Designing an antibody Fv against a bacterial carrier domain

A binder at this site has to cover exposed hydrocarbon while satisfying the hydroxyls, backbone groups and charges scattered through it. The target is a bacterial carrier domain-containing protein, and the site spans helices and neighboring loops. All structures and outcomes here are computed, by predicting each complex and assessing its interface, rather than measured.

Target sequence: MDIKEKLAALEDMMELDAGTLTPETLLSDIEEWDSLSALSYVVMMKDDFGKKVTGDVVRGFKTVKDIMDTME

Starting Fv: VH: EVQLVQSGAEVKKPGESLKISCKGSGYIIEEYLQGWVRQMPGKGLEWMGDIIAEFDLITYSEKFKVQVTISADKSISTAYLQWSSLKASDTAMYYCARAGEQSYKGVFGFFDYWGQGTLVTVSS VL: DIVMTQTPLSLSVTPGQPASISCRSSQSLLGRDGGHGLHWYLQKPGQSPQLLIYKNSNRASGVPDRFSGSGSGTDFTLKISRVEAEDVGVYYCSQNKGAPPTFGQGTKVEIK

This is the structural model for those sequences.
Amino acid sequence: MDIKEKLAALEDMMELDAGTLTPETLLSDIEEWDSLSALSYVVMMKDDFGKKVTGDVVRGFKTVKDIMDTME
Amino acid sequence: EVQLVQSGAEVKKPGESLKISCKGSGYIIEEYLQGWVRQMPGKGLEWMGDIIAEFDLITYSEKFKVQVTISADKSISTAYLQWSSLKASDTAMYYCARAGEQSYKGVFGFFDYWGQGTLVTVSS
Amino acid sequence: DIVMTQTPLSLSVTPGQPASISCRSSQSLLGRDGGHGLHWYLQKPGQSPQLLIYKNSNRASGVPDRFSGSGSGTDFTLKISRVEAEDVGVYYCSQNKGAPPTFGQGTKVEIK
């Protein structure tokens, strides 16, 4: 996935309008980054990327880019 | 067999602290949302918040976020709801419930399994 | 918050007759996958709630096929084709498409 595709997937997962997120956006500024969307992210990583995401990795996320970097 | 077993009924006075528990079995608790739902006497259901224990990620209802603390101990498969200072208006039935989605895209956190409830009575 | 409004709030049904409960949301519950974030729960007397229907039209495990959910957008219906004595209790619709999750007021179903 390229950068625009990753951003679109995250916007879709969090039910945000297109163009809402940038890689630099702080997760602490996103009300929609909550426990339900985090669960959705875990399911996406398993289903689309074949990866099991650990708690240590998720707890380390600060920006949208941190999430995007795992989406490969 | 998925089961959620809650701690027993509580009778408390205003100002006292309380921590109630919800022990899950038959699934890996840290991989699911563990939610708390309040039902005041004779009233409907109110979502209070939830937690993913694996991430220690907690989401609170705005109404409840300064009134309660949600936590979990994944080593014993248990979620908690606690008050530092109970009020008479906290008298209610409290349910824990599990929500999770095994498929992706359009995930909606419906509660597929519920605990038996913990009745909390706060009176002077 | 997405407001969930149920009608009627109380329903008295002769055994064997159909029952219908309406749930309306203040915003569309249509998700990006084409499904709806609308769920139904039954709370039988003295019991905890139990999942009945999820994502509008899917019956939970063990739920009899006399229960069905339908509707779209903001208007949803739970139908019981033939009410039995074991169906008494309070029915709640719920949404978890938009944060925070919210419930309807409940519909009490009784046998007359």
């Amino acid at each position: 996935m390229d950068i625009k595709e990753k951003l679109a997937a995250l916007e879709d997962m969090m039910e945000l309008d297109a163009g809402t997120l940038t890689p630099e956006t702080l997760l602490s500024d996103i009300e929609e980054w909550d426990s339900l969307s985090a669960l959705s992210y875990v399911v996406m990583m398993k289903d689309d990327f074949g990866k099991k995401v650990t708690g240590d990795v998720v707890r380390g996320f600060k920006t949208v880019k941190d999430i995007m970097d795992t989406m490969e | 067999e998925v089961q959620l077993v809650q701690s027993g009924a509580e009778v408390k006075k205003p100002g006292e602290s309380l921590k109630i528990s919800c022990k899950g079995s038959g699934y890996i608790i840290e991989e699911y949302l563990q939610g708390w739902v309040r039902q005041m006497p004779g009233k409907g259901l109110e979502w209070m918040g939830d937690i993913i224990a694996e991430f220690d990620l907690i989401t609170y209802s705005e109404k409840f976020k300064v009134q309660v603390t949600i936590s979990a101990d994944k080593s014993i498969s248990t979620a908690y709801l606690q008050w530092s200072s109970l009020k008479a208006s906290d008298t209610a039935m409290y349910y824990c419930a599990r929500a999770g989605e095994q498929s992706y895209k359009g995930v909606f956190g419906f509660f597929d399994y519920w605990g038996q409830g913990t009745l909390v009575t706060v009176s002077s | 918050d997405i407001v969930m409004t149920q009608t009627p709030l109380s329903l008295s049904v002769t055994p064997g007759q159909p029952a219908s409960i309406s749930c309306r949301s203040s915003q569309s519950l249509l998700g990006r996958d084409g499904g709806h974030g609308l769920h139904w729960y039954l709370q039988k007397p003295g019991q905890s709630p139990q999942l009945l229907i999820y994502k509008n039209s899917n019956r939970a495990s063990g739920v009899p096929d006399r229960f069905s959910g339908s509707g779209s957008g903001t208007d949803f219906t739970l139908k019981i084709s033939r009410v039995e004595a074991e169906d008494v209790g309070v029915y709640y619709c719920s949404q978890n498409k938009g944060a925070p999750p919210t419930f309807g007021q409940g519909t009490k179903v009784e046998i007359k």

Numbering runs sequentially along each chain, without an antibody scheme. Binder residues are marked heavy or light, and unmarked residues belong to the target.

At the start, heavy L33 and heavy I52 lie against S35 and L39, while heavy D50 and heavy T59 hydrogen-bond to S35. Heavy F55 covers A38, V42, G55 and V58, and heavy Y104 reaches V43, M44 and D48. Light R32 pairs with D12, and light K97 with E15.

Heavy I52V is predicted to bind more tightly than the start. Valine touches S35 and L39 just as isoleucine does, so the contacts do not explain the gain, though the shorter branched side chain may fit more easily. This variant becomes the working design.

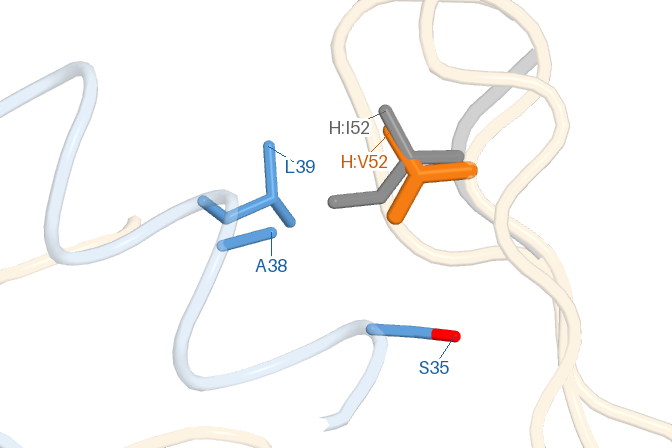
Heavy I52V beside target S35, A38 and L39, with the old side chain gray, the new one orange and target residues blue. In every panel, a dashed line is a polar contact in that particular model; the text counts only contacts that most of the models share.

Heavy E31D/E54F/D56G ranks worse and is dropped. The phenylalanine lies against T54 and G55, but loses the hydrogen bonds that heavy E54 makes to the G55 backbone and, through its own backbone, to R59. Heavy positions 31 and 56 only graze the target before and after. The lost bonds are a plausible cause, although no swap is isolated.

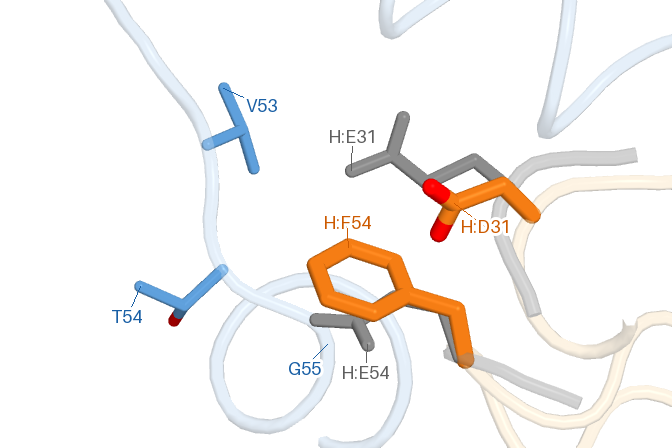
Heavy E54F and heavy E31D, with target V53, T54 and G55.

Heavy E54H/L57R with light R32M comes out far behind, and the model cannot place the binder reliably. In the working design, heavy E54 bonds to G55, heavy L57 rests on D34 and S35, and light R32 forms salt bridges with D12 and E15. Methionine cannot replace that charge pairing, which may be part of the loss.

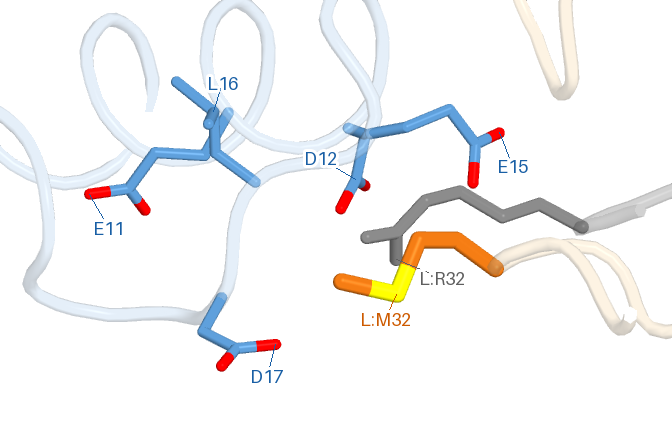
Light R32M, with target E11, D12, E15, L16 and D17.

Heavy V52T/Y104T/V107Y gives a large predicted loss. Heavy T52 keeps S35 but lets go of L39. In CDR-H3, heavy T104 gives up the tyrosine's contact with V43 and M44 and merely brushes D47. Heavy Y107 gains L36 and L39, while heavy E54 loses its hydrogen bonds. Small polar threonines probably cover these nonpolar side chains poorly.

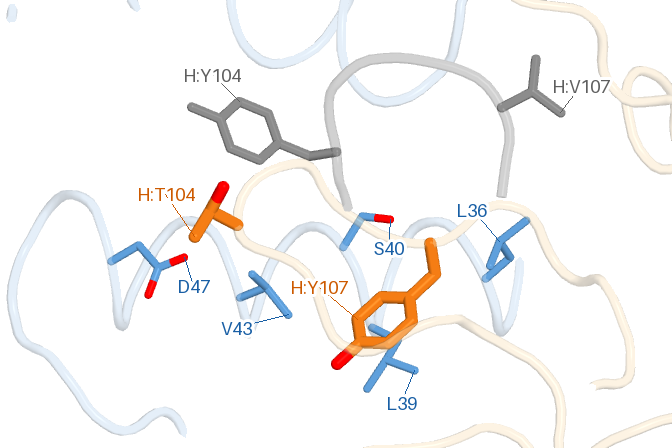
Heavy Y104T/V107Y near target L36, L39, S40, V43 and D47, with the old binder laid onto the new pose.

With heavy D50A/F55L/D56E/G109L, the Fv is much less likely to bind, by the model. Alanine removes the hydrogen bond from heavy D50 to S35, and neighboring binder residues lose contacts with that serine too. Heavy L55 no longer reaches L39 or G55, and heavy position 109 stays marginal. A new salt bridge from heavy E56 to R59 evidently does not compensate.

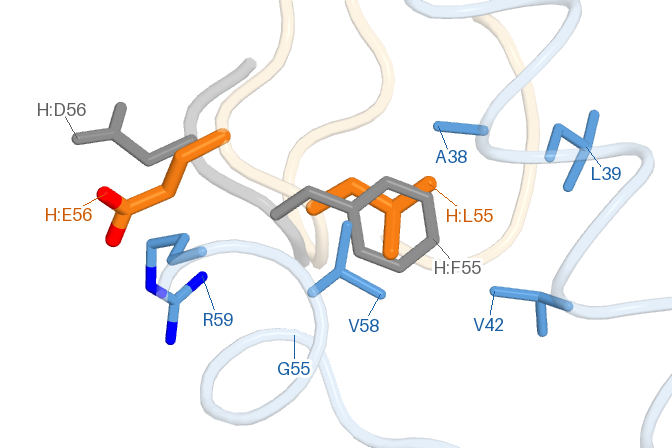
Heavy F55L/D56E, with target A38, L39, V42, G55, V58 and R59.

Heavy F55Y comes out ahead in the prediction and is kept. This CDR-H2 residue retains L39, V42 and G55 and gains a backbone hydrogen bond to R59, while heavy L57 takes over A38 and V58. Heavy E54 loses G55, and heavy V52 loses S35. The benefit may come from the loop resettling, since the added hydroxyl has no evident partner.

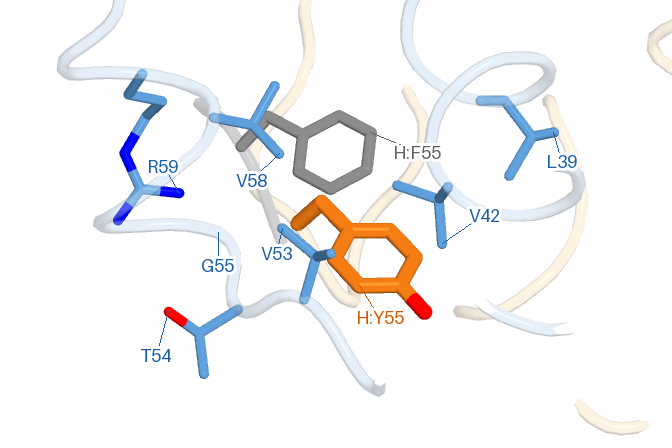
Heavy F55Y, with target L39, V42, V53, T54, G55, V58 and R59.

Heavy L33I/D50Y/L57F with light N96I is predicted to bind more weakly. The pose shifts, with heavy I33 leaving S35 and L36 for L39, and heavy Y50 making no hydrogen bond to S35. Heavy F57 spreads onto L39 and V42 and light I96 meets L36, but heavy Y55 loses its bond to R59. The added nonpolar contact seems not to repay the lost hydrogen bonds.

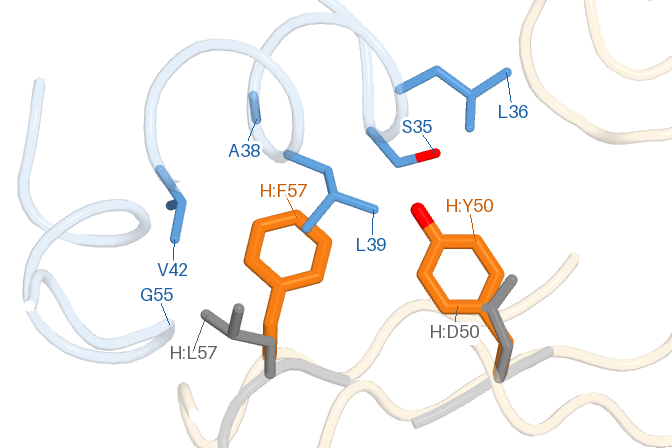
Heavy L57F/D50Y near target S35, L36, A38, L39, V42 and G55, with the old binder laid onto the new pose.

Heavy V107A ranks about the same, so the working design keeps valine. Alanine loses the contact with E15, which heavy F108 picks up. Other CDR-H3 contacts with L39 and S40 disappear, as does the salt bridge from light K97 to E15, suggesting that these are minor or replaceable in this pose.

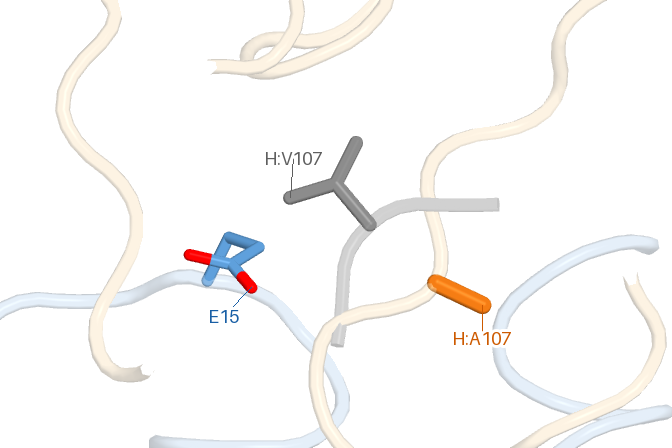
Heavy V107A, with target E15.

Heavy Y55V/L57F with light G31R brings a predicted gain. Heavy V55 holds V42, G55 and V58 and preserves the backbone bond to R59, while heavy F57 extends the leucine's coverage to W33 and D34. In CDR-L1, light R31 forms a salt bridge with E15, which glycine hardly reaches. Heavy E31 also pairs with K46, and heavy E54 with K52, although some CDR-H3 contacts go. Both ring placement and charge pairing may help, and all three swaps carry forward.

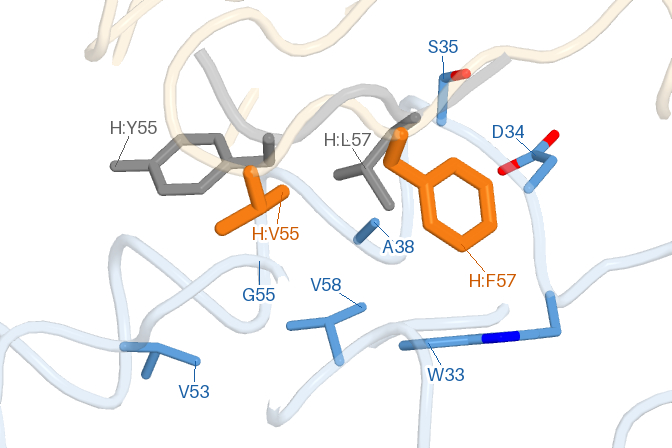
Heavy Y55V/L57F, with target W33, D34, S35, A38, V53, G55 and V58.

Heavy D50Y on its own falls behind in the prediction. It trades the hydrogen bond to S35 for contact with L36. A short carboxylate is a good acceptor for a serine, and this isolated swap suggests that the polar pairing is worth more here than a bulky ring. Aspartate stays.

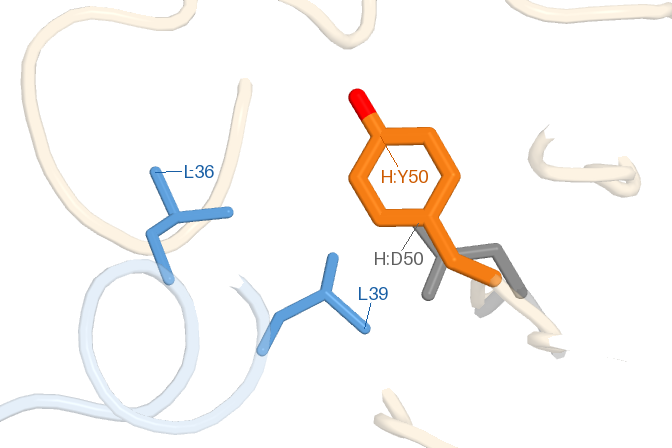
Heavy D50Y near target L36 and L39, with the old binder laid onto the new pose.

Heavy Y32F/F57D with light R31K/R32E ranks far worse, and no dependable complex emerges. Judging from the old contacts alone, heavy D57 removes the ring lying across W33 to A38 and brings a negative charge near D34. Light E32 would likewise face the acidic D12 and E15, so repulsion is a reasonable guess. Light K31 keeps its charge, and heavy Y32 has little contact to lose.

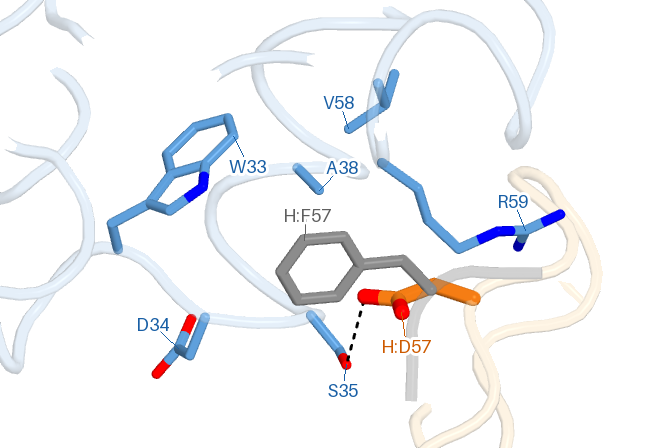
Heavy F57D, with target W33, D34, S35, A38, V58 and R59.

Heavy D50Y/I58S with light K97N is predicted to bind much more weakly. Heavy Y50 again forfeits the S35 hydrogen bond, settling against L36 and L39. The binder shifts, heavy L33 leaves S35 and L36, and the bridge from heavy E31 to K46 breaks. Heavy I58 and light K97 scarcely meet the target beforehand, so any effect of replacing them may be indirect.

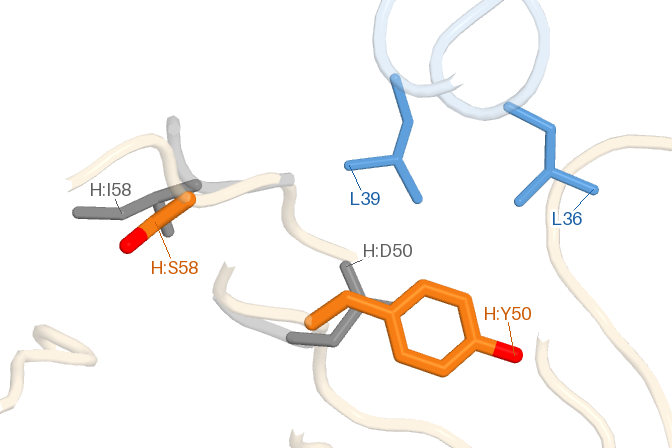
Heavy D50Y/I58S near target L36 and L39, with the old binder laid onto the new pose.

For heavy F57R/I58T/Q102V, the predicted loss is large. Heavy R57 hydrogen-bonds to the W33 backbone but gives up D34 and V58. Heavy position 102 moves from V43 to L39, and heavy T58 remains peripheral. Although heavy Y104 gains M44 and D48, heavy V55 loses its R59 bond and heavy V107 loses L39 and V43. A flexible, charged arginine may be a poor substitute for the ring.

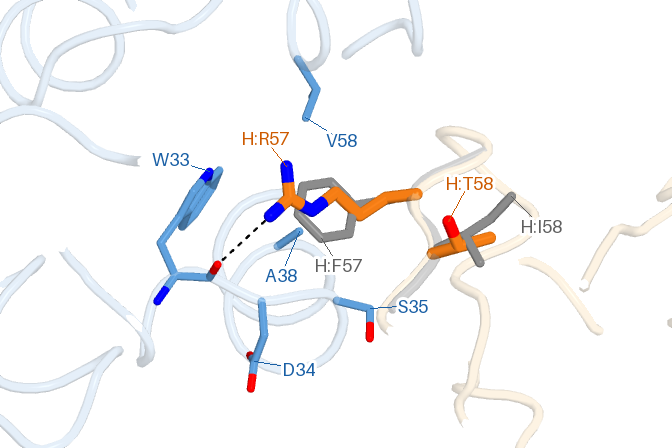
Heavy F57R/I58T, with target W33, D34, S35, A38 and V58.

Heavy D56G/V107L/F108Y with light P101R is more likely to bind, by the model, and becomes the working design. Heavy L107 keeps L39 and S40 and exchanges V43 for L36. Heavy Y108 only skims L36, while heavy G56 and light R101 make no lasting contact. Heavy L33 gains L39 and heavy Y104 gains a backbone bond to S40, though heavy T59 loses one to S35. Closer packing around the target's leucines could explain the gain, but no single swap can take the credit.

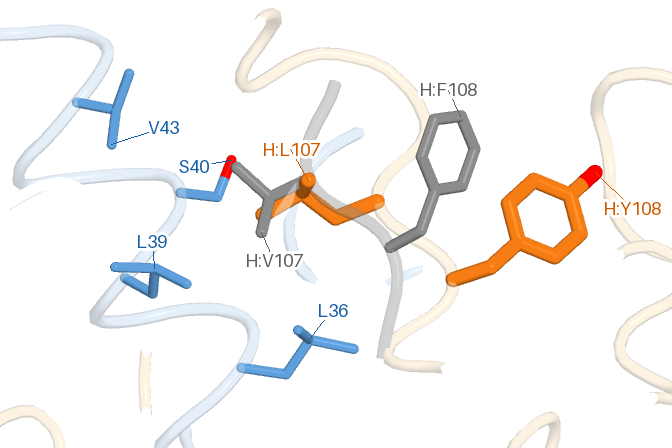
Heavy V107L/F108Y, with target L36, L39, S40 and V43.

Heavy E30D/Y32T/F57H ranks worse and is set aside. Histidine touches the same residues as phenylalanine, heavy D30 adds a salt bridge to K52, and heavy T32 stays at the fringe of L39. Backbone bonds to S35 appear as heavy Y104 loses its bond to S40. These contacts do not clearly explain the loss, though the more polar ring may cost more to bury.

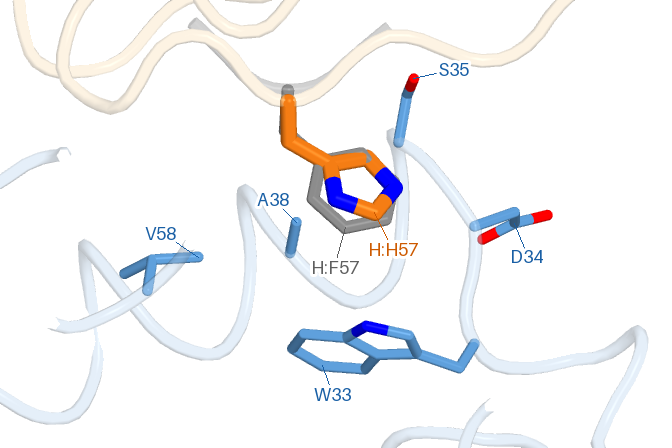
Heavy F57H, with target W33, D34, S35, A38 and V58.

The best design overall carries heavy I52V/F55V/D56G/L57F/V107L/F108Y and light G31R/P101R. It ranks far better than the start, and its interface is predicted with confidence.

Final Fv: VH: EVQLVQSGAEVKKPGESLKISCKGSGYIIEEYLQGWVRQMPGKGLEWMGDIVAEVGFITYSEKFKVQVTISADKSISTAYLQWSSLKASDTAMYYCARAGEQSYKGLYGFFDYWGQGTLVTVSS VL: DIVMTQTPLSLSVTPGQPASISCRSSQSLLRRDGGHGLHWYLQKPGQSPQLLIYKNSNRASGVPDRFSGSGSGTDFTLKISRVEAEDVGVYYCSQNKGAPRTFGQGTKVEIK

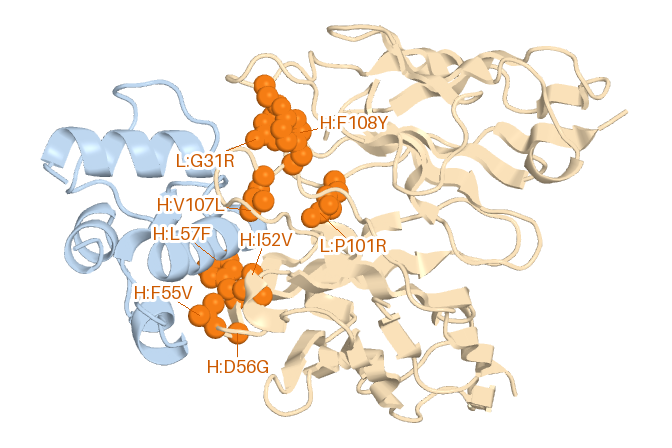
The whole final complex, with the target pale blue, the binder pale orange and side chains that differ from the start as orange spheres.

The predictions favor a polar anchor at S35, supplied by heavy D50 and heavy T59, surrounded by nonpolar contact. Aliphatic side chains at heavy positions 33, 52 and 107 cover the L36 and L39 patch, with valine preferred to isoleucine at heavy 52. Heavy Y104 spans V43 and M44 and bonds to D48. Heavy position 55 accepts tyrosine, or valine alongside heavy F57, whose ring covers W33 to A38. At the edges, the favored design matches charges: light R31 and light R32 face E15 and D12, while heavy E31 and heavy E54 face K46 and K52.

The clearest swap to avoid is heavy D50Y, a predicted loss both alone and in combination. Evidence from combined swaps also argues against charged or polar residues at heavy 57, shrinking heavy Y104, and removing the positive charge at light 32.